# Side-chain swaps in a minibinder for a DUF2845 domain-containing protein

The target is a DUF2845 domain-containing protein.

Target sequence: MNRRVSALLLCLSLDALHAEASSTYRCNSRLVSLDATTAEVRSKCGEPASSSMAGYKEIIDEYGYRQEVPVEEWVYGPNHGMLHFLRFEGSRLRQIDSQRGN

Starting binder sequence: SEELRRKIEEARREAEELAREAREVQRRVAEVSEDPEAVRRLRRELETLFAGFRERLEKYASGAVSPEVVLAVLQRILMRLRELLARARREFLQ

Predicted starting complex, target first:
């Protein structure tokens, strides 16, 4: 008896919270992929709606030395109700997440 | 809109709660950990996320970024704060 109501509520909750990760971002007829530079993304997709420093990340280089690289997050959209979050580490695109805007 | 302003205020209140929680977690981790580098890394990660949150609120207050974009960014920072605190509890306070 309560199984139908529970399944419906779970589905709605999951949809509302879900962000989609991807390896590419399409802006008009151009495409950027992971590892793209900030310069390439700006050239292909224009200025983001928001950009901000999201911190620093420690990495270990090929020689075993600790390096700190800046982390930036750029927001594109809304495009068809979607916001796109592009995370750059050391000016290289490492993560693309999309989520429904409010 | 009025709804977006309410959600931004809710985000601000949650950040204040997480800030209090973060101070408590850091105090407890410092009491039990024998690894001062781990304690410093936790503190730095938390400081970075809270500074980012504060910067976003400042841009919202100045009108430099739309409320819809600001809210989405604030909510992502809160998610990361919750994840970091949960990880710190599991790693150090279990």
């Amino acid at each position: 008896m309560n199984r139908r109501v529970s399944a419906l509520l779970l589905c709605l909750s999951l949809d509302a919270l879900h962000a989609e990760a991807s390896s590419t971002y399409r802006c008009n007829s151009r495409l950027v992929s992971l590892d793209a530079t900030t310069a390439e993304v700006r050239s292909k997709c224009g200025e983001p709606a928001s950009s901000s420093m999201a911190g620093y990340k420690e990495i270990i280089d090929e020689y075993g030395y600790r390096q700190e690289v800046p982390v930036e997050e750029w927001v594109y959209g809304p495009n068809h109700g979607m916001l796109h979050f592009l995370r750059f580490e050391g000016s290289r695109l490492r993560q693309i997440d999309s989520q429904r805007g409010n | 809109s009025e709804e977006l302003r309410r959600k931004i205020e809710e985000a601000r209140r949650e950040a204040e709660e997480l800030a209090r929680e973060a101070r408590e977690v850091q105090r407890r981790v410092a009491e039990v950990s024998e690894d001062p580098e781990a304690v410093r890394r936790l503190r730095r990660e938390l400081e970075t996320l809270f500074a980012g949150f504060r910067e976003r609120l400042e841009k919202y207050a100045s009108g430099a970024v739309s409320p819809e974009v600001v809210l989405a960014v604030l909510q992502r920072i809160l998610m990361r704060l919750r994840e970091l605190l949960a990880r710190a509890r599991r790693e150090f306070l279990q």

All structures and effects described here are computed predictions of the interface, not measurements.

## Along the target's strands

The first mutant puts serine in place of Gly52, in the binder's second helix, and predicted affinity rises. Glycine has no lasting contact with the target, whereas serine hydrogen-bonds to the backbone of target Met53. A small hydroxyl seems well suited to reaching this strand. Nearby, binder Thr48 trades target Gly55 for Met53 and Tyr56, and binder Arg44 also settles against Tyr56. This mutant becomes the baseline.

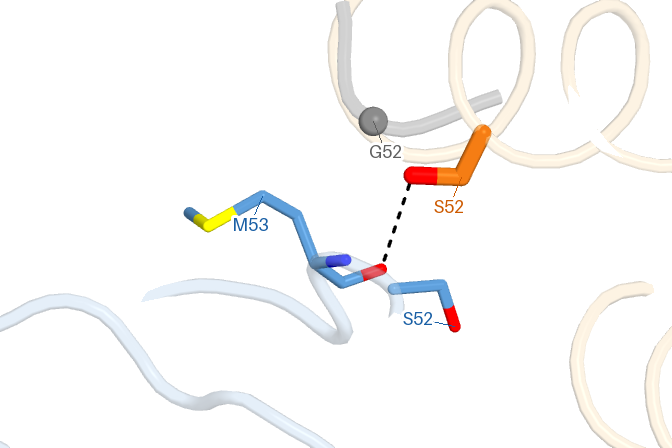
Serine (orange) in place of binder Gly52 (gray), with target Ser52 and Met53 in blue. The close-ups each come from a single predicted structure, whose polar contacts are dashed; the description keeps to bonds found in a majority of the models.

With aspartate in place of Arg80, in helix 3, predicted affinity rises again. The arginine touches target Ala54 and forms a salt bridge with Glu73, but it also sits close to the target's positively charged Arg87. Aspartate pairs with Arg87 instead. Turning repulsion into attraction probably outweighs the lost contacts, which include binder Leu71's with target Asn102. Asp80 joins Ser52 in the baseline.

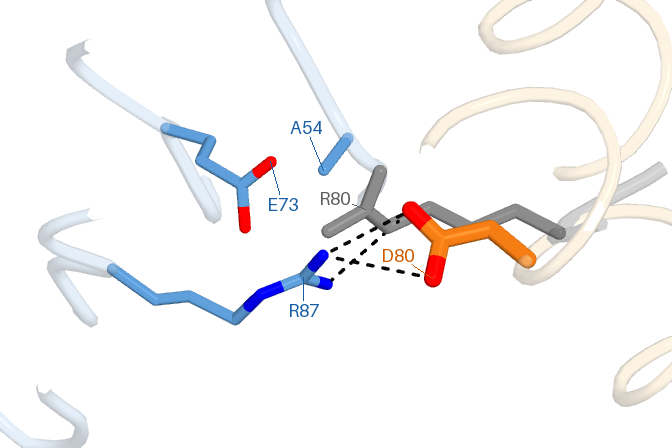
Aspartate in place of Arg80, with target Ala54, Glu73 and Arg87.

Tryptophan in place of Leu49, in helix 2, makes predicted affinity fall sharply. Leucine rests against target Ala54, and the larger ring reaches Gly55 as well. However, binder Thr48 loses target Met53, while binder Arg41 pairs with target Glu58 and approaches the like charge of Arg66. The extra bulk may disturb how the helix lies along the strand. Leucine stays.

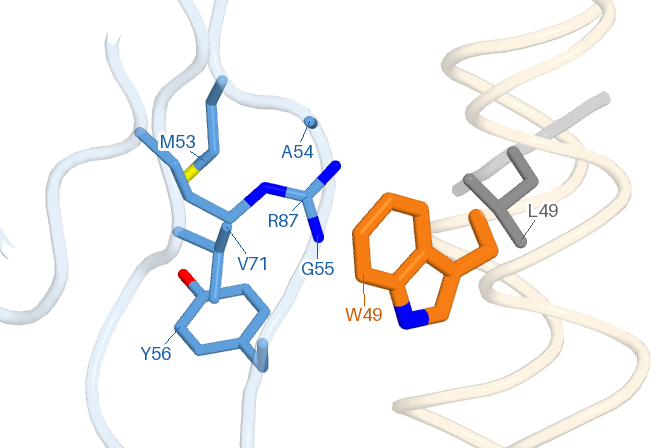
Tryptophan in place of Leu49, with target Met53, Ala54, Gly55 and Tyr56.

## Helix 3 and its neighbors

Next comes arginine in place of the binder's Glu68, early in helix 3, and predicted affinity falls steeply. Glutamate lies against target Gly101 and hydrogen-bonds to the backbone of Asn102, in the loop that ends the target chain. The mutant cannot be placed reliably on the target, so contacts cannot show whether charge or length is responsible. The swap is dropped.

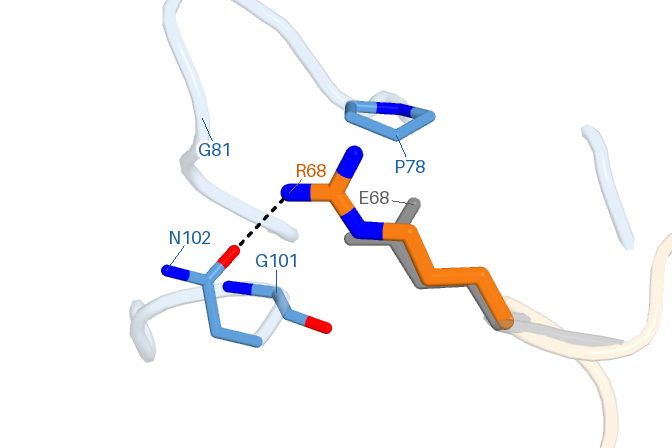
Arginine in place of binder Glu68, with target Pro78, Gly101 and Asn102.

Arginine in place of Met79, further along helix 3, leaves predicted affinity about level. Neither side chain keeps up a contact with the target, which likely explains why a new charge matters so little here. The baseline retains methionine.

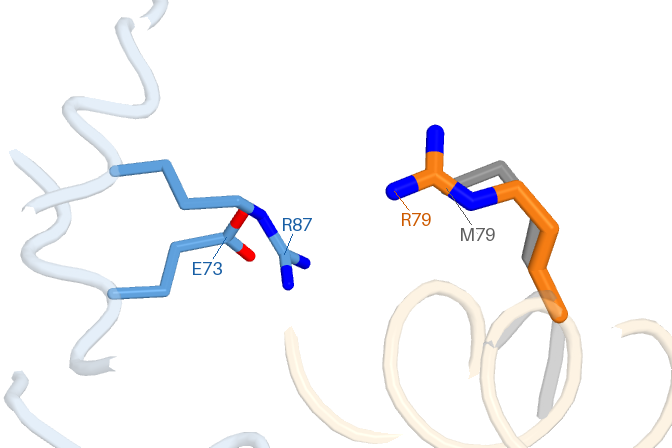
Arginine in place of Met79, with target Glu73 and Arg87.

With asparagine in place of Val69, also in helix 3, predicted affinity falls a long way. Valine nestles against target Ala49, and the mutant has no dependable bound arrangement. One plausible reading is that a polar amide pays to shed water in a spot better suited to a nonpolar group. Valine is kept.

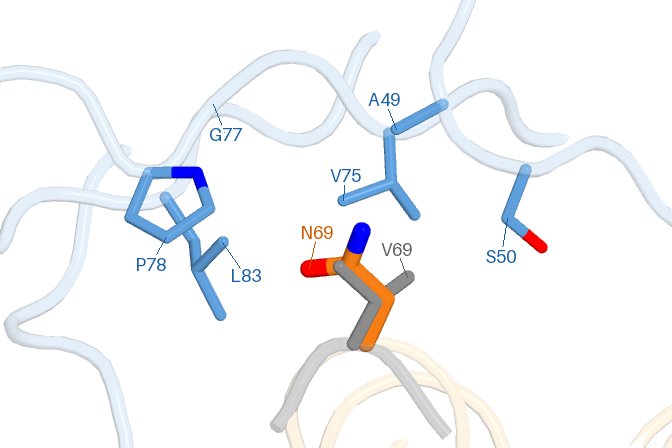
Asparagine in place of Val69, with target Ala49, Val75 and Leu83.

## Helix 2 beside target Tyr56 and Ala54

Methionine in place of Arg44 lowers predicted affinity. The arginine leans on target Tyr56 and forms a salt bridge with the target's Glu68. Methionine is also long and flexible, but it is uncharged and holds on to neither partner, so the swap is not kept.

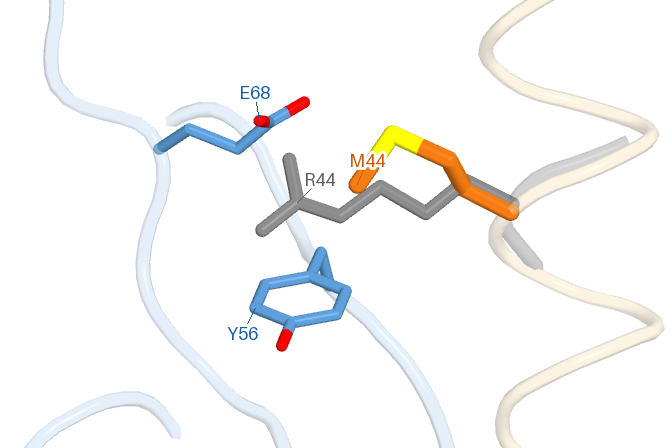
Methionine in place of Arg44, with target Tyr56 and Glu68.

Alanine in place of Arg44 brings a fall in predicted affinity too. The same contacts with target Tyr56 and Glu68 disappear. Since both a long and a short neutral side chain do worse, arginine's charged tip is probably what counts, and Arg44 remains.

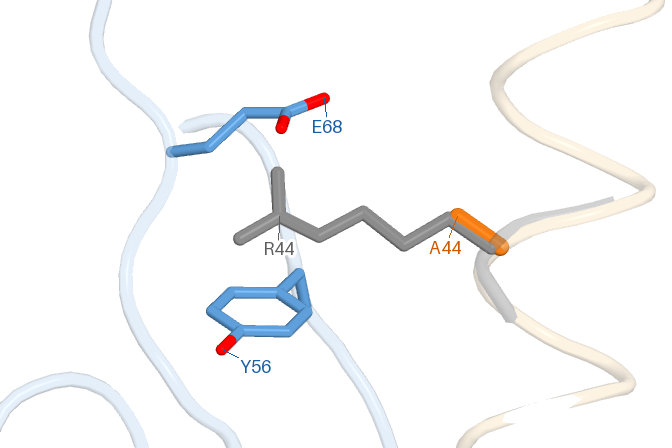
Alanine in place of Arg44, with target Tyr56 and Glu68.

When valine goes in place of Leu49, predicted affinity falls. Both residues touch target Ala54, so the local contact does not explain the difference. On helix 3, binder Ala72 loses target Phe85, while Leu71 regains target Asn102. Taken with the tryptophan mutant, this suggests that leucine's size and shape help seat the binder, and it stays in the baseline.

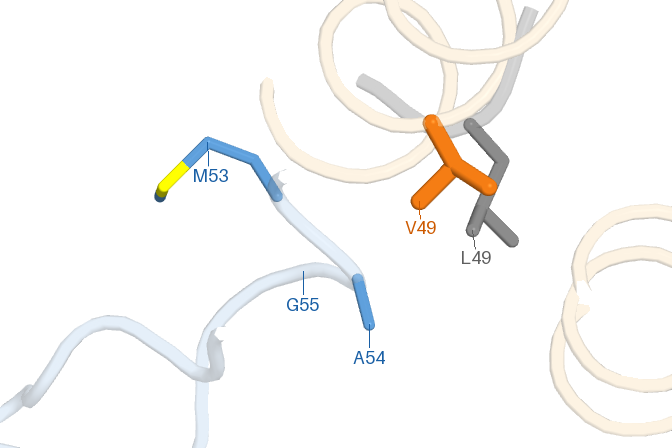
Valine in place of Leu49, with target Met53, Ala54 and Gly55.

## The target-facing side of helix 3

Tryptophan in place of Ala72 sends predicted affinity far down. Alanine's methyl group sits against the ring of target Phe85, while the mutant yields no trustworthy placement. The largest side chain may simply not fit between helix and target. Alanine is retained.

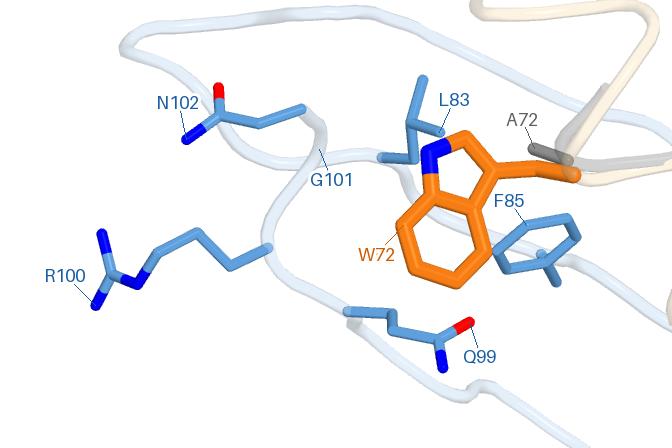
Tryptophan in place of Ala72, with target Leu83, Phe85, Gln99 and Gly101.

For valine in place of Asp80, the fall in predicted affinity is large. The salt bridge to target Arg87 vanishes, valine finds no stable partner, and the binder shifts on the target, with its Arg76 now pressing against target Glu73. Aspartate outperforms both a positive and a nonpolar residue here, which points to the value of its negative charge. Asp80 stays.

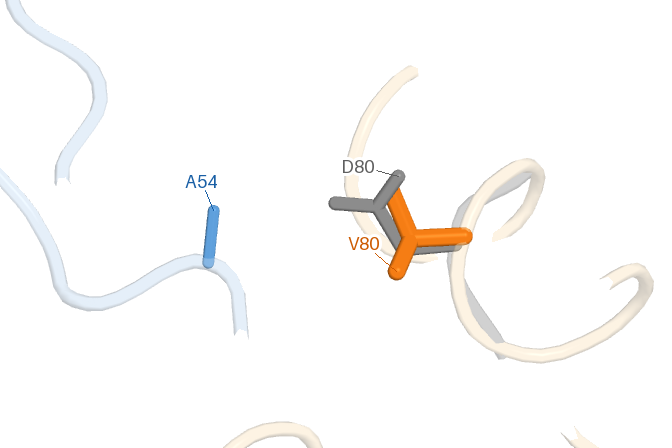
Valine in place of Asp80, with target Ala54 and the old binder overlaid on the new pose.

Putting proline in place of Arg76 makes predicted affinity fall heavily. Although it lies near target Arg87, this arginine forms salt bridges with target Glu73 and Asp97 and rests on Phe85. No convincing complex emerges for the mutant, which is set aside. Proline removes the charge and tends to break helices, and either effect could contribute.

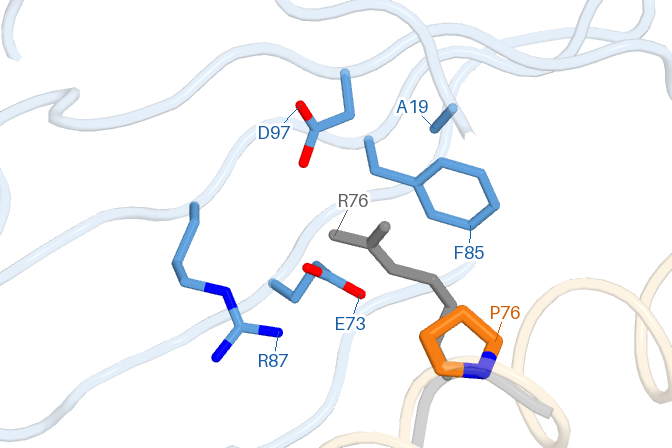
Proline in place of Arg76, overlaid on the baseline's pose, with target Glu73, Phe85, Arg87 and Asp97.

With threonine in place of binder Glu68, predicted affinity hardly moves. Threonine only grazes target Asn102, giving up glutamate's backbone hydrogen bond there and its contact with Gly101. Those interactions therefore look dispensable, and the earlier arginine result probably reflects something arginine introduces. The baseline keeps glutamate.

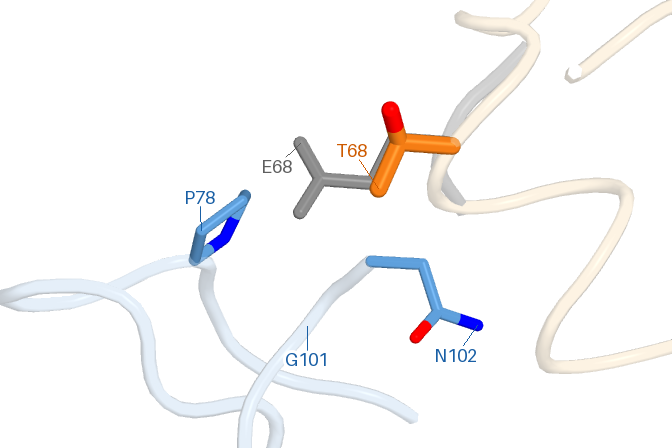
Threonine in place of binder Glu68, with target Pro78, Gly101 and Asn102.

## Across both binding helices

Asparagine in place of Glu45, in helix 2, raises predicted affinity. Glutamate merely brushes target Tyr56, but asparagine hydrogen-bonds to that residue's backbone, and binder Thr48 regains its contact with target Gly55. A short amide can both donate and accept hydrogen bonds, which may suit this strand better than a longer carboxylate. Asn45 is carried into the baseline.

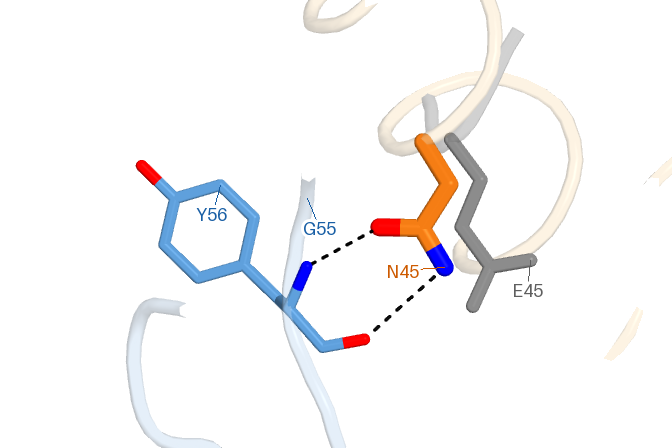
Asparagine in place of Glu45, with target Gly55 and Tyr56.

On helix 3, phenylalanine in place of Ala72 leaves predicted affinity essentially unchanged. The ring exchanges alanine's contact with target Phe85 for Leu83, Gln99 and Gly101, while binder Arg56 loses its hydrogen bond to the backbone of target Ser51. Gains and losses may cancel. Some bulk evidently fits here despite the tryptophan result, but alanine stays.

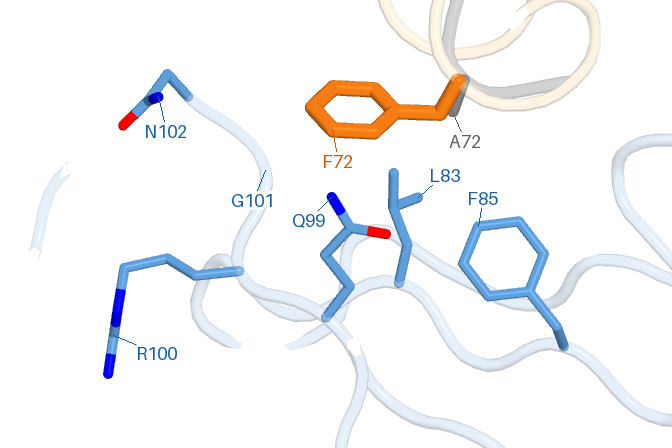
Phenylalanine in place of Ala72, with target Leu83, Phe85, Gln99 and Gly101.

Tryptophan in place of Leu49, now with Asn45 present in helix 2, again produces a large fall in predicted affinity. It preserves leucine's contact with target Ala54 and even adds a hydrogen bond to that residue's backbone. These contacts do not account for the loss, though a poor fit for the bulky ring remains plausible. Leucine is kept.

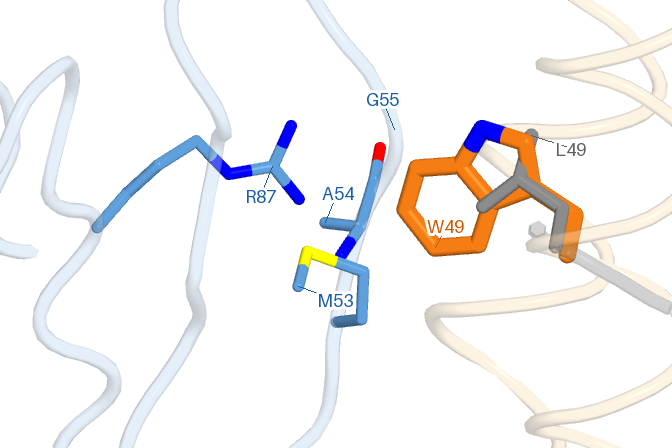
Tryptophan in place of Leu49, with target Met53, Ala54, Gly55 and Arg87.

With serine in place of binder Glu68, in helix 3, predicted affinity holds steady. In this baseline, glutamate only skims target Pro78, Gly101 and Asn102, and serine has just a glancing contact with Asn102. As with threonine, a small polar residue seems to cost little and add little, so the baseline is unchanged.

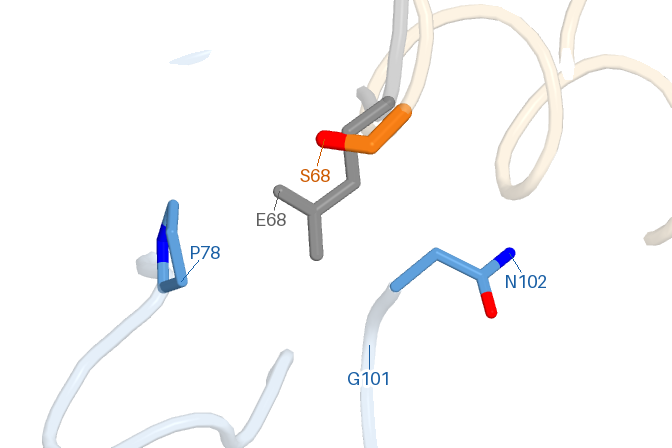
Serine in place of binder Glu68, with target Pro78, Gly101 and Asn102.

Leucine in place of Arg76, on the same helix, makes predicted affinity fall. Leucine touches target Glu73, but the salt bridges to Glu73 and Asp97 and the contact with Phe85 are gone. Binder Asp80 also ends up near the like charge of target Glu73. Because leucine is comfortable in helices, this mutant argues more clearly than proline that arginine's own interactions matter. Arg76 stays.

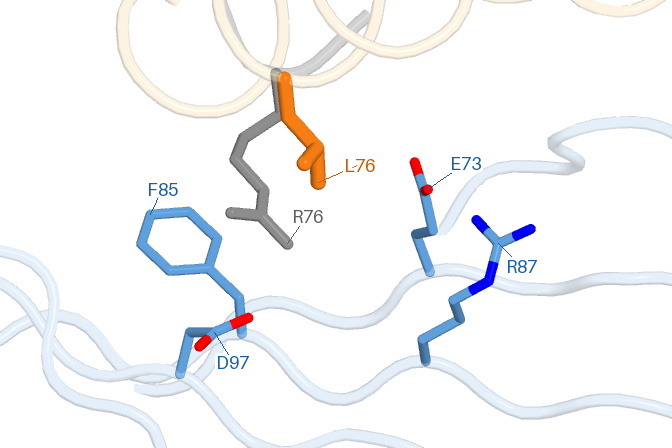
Leucine in place of Arg76, with target Glu73, Phe85, Arg87 and Asp97.

## The interface as a whole

The best design of the series carries asparagine in place of Glu45, serine in place of Gly52 and aspartate in place of Arg80. Its predicted affinity is far above that of the starting binder, and its interface is modelled with confidence.

Final binder sequence: SEELRRKIEEARREAEELAREAREVQRRVAEVSEDPEAVRRLRRNLETLFASFRERLEKYASGAVSPEVVLAVLQRILMDLRELLARARREFLQ

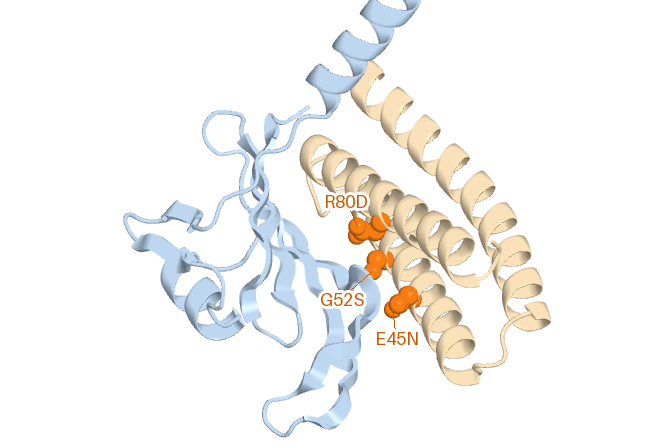
The final complex, with the target in pale blue, the binder in pale orange and the side chains that differ from the start as orange spheres.

On binder helix 2, the predictions favor short polar side chains that hydrogen-bond to the target's strand backbone: Asn45 to Tyr56, and Ser52 to Met53. Binder Arg56 extends that row to target Ser50 and Ser51, and Thr48 lies against target Met53 and Gly55, though neither binder position is varied here. Position 44 does best with arginine, which reaches target Tyr56 and Glu68. Position 49 prefers leucine, against target Ala54, to either valine or tryptophan.

On helix 3, the predictions favor complementary charges: arginine at 76 for target Glu73 and Asp97, and aspartate at 80 for target Arg87. They also favor nonpolar valine at 69, and accept either alanine or phenylalanine at 72. There is some freedom at binder position 68, which tolerates serine or threonine, and at 79, which tolerates arginine.

The swaps to avoid, by these predictions, are tryptophan at 49 or 72, arginine at 68, asparagine at 69, proline at 76, and those that give up the matched charges at 44, 76 and 80.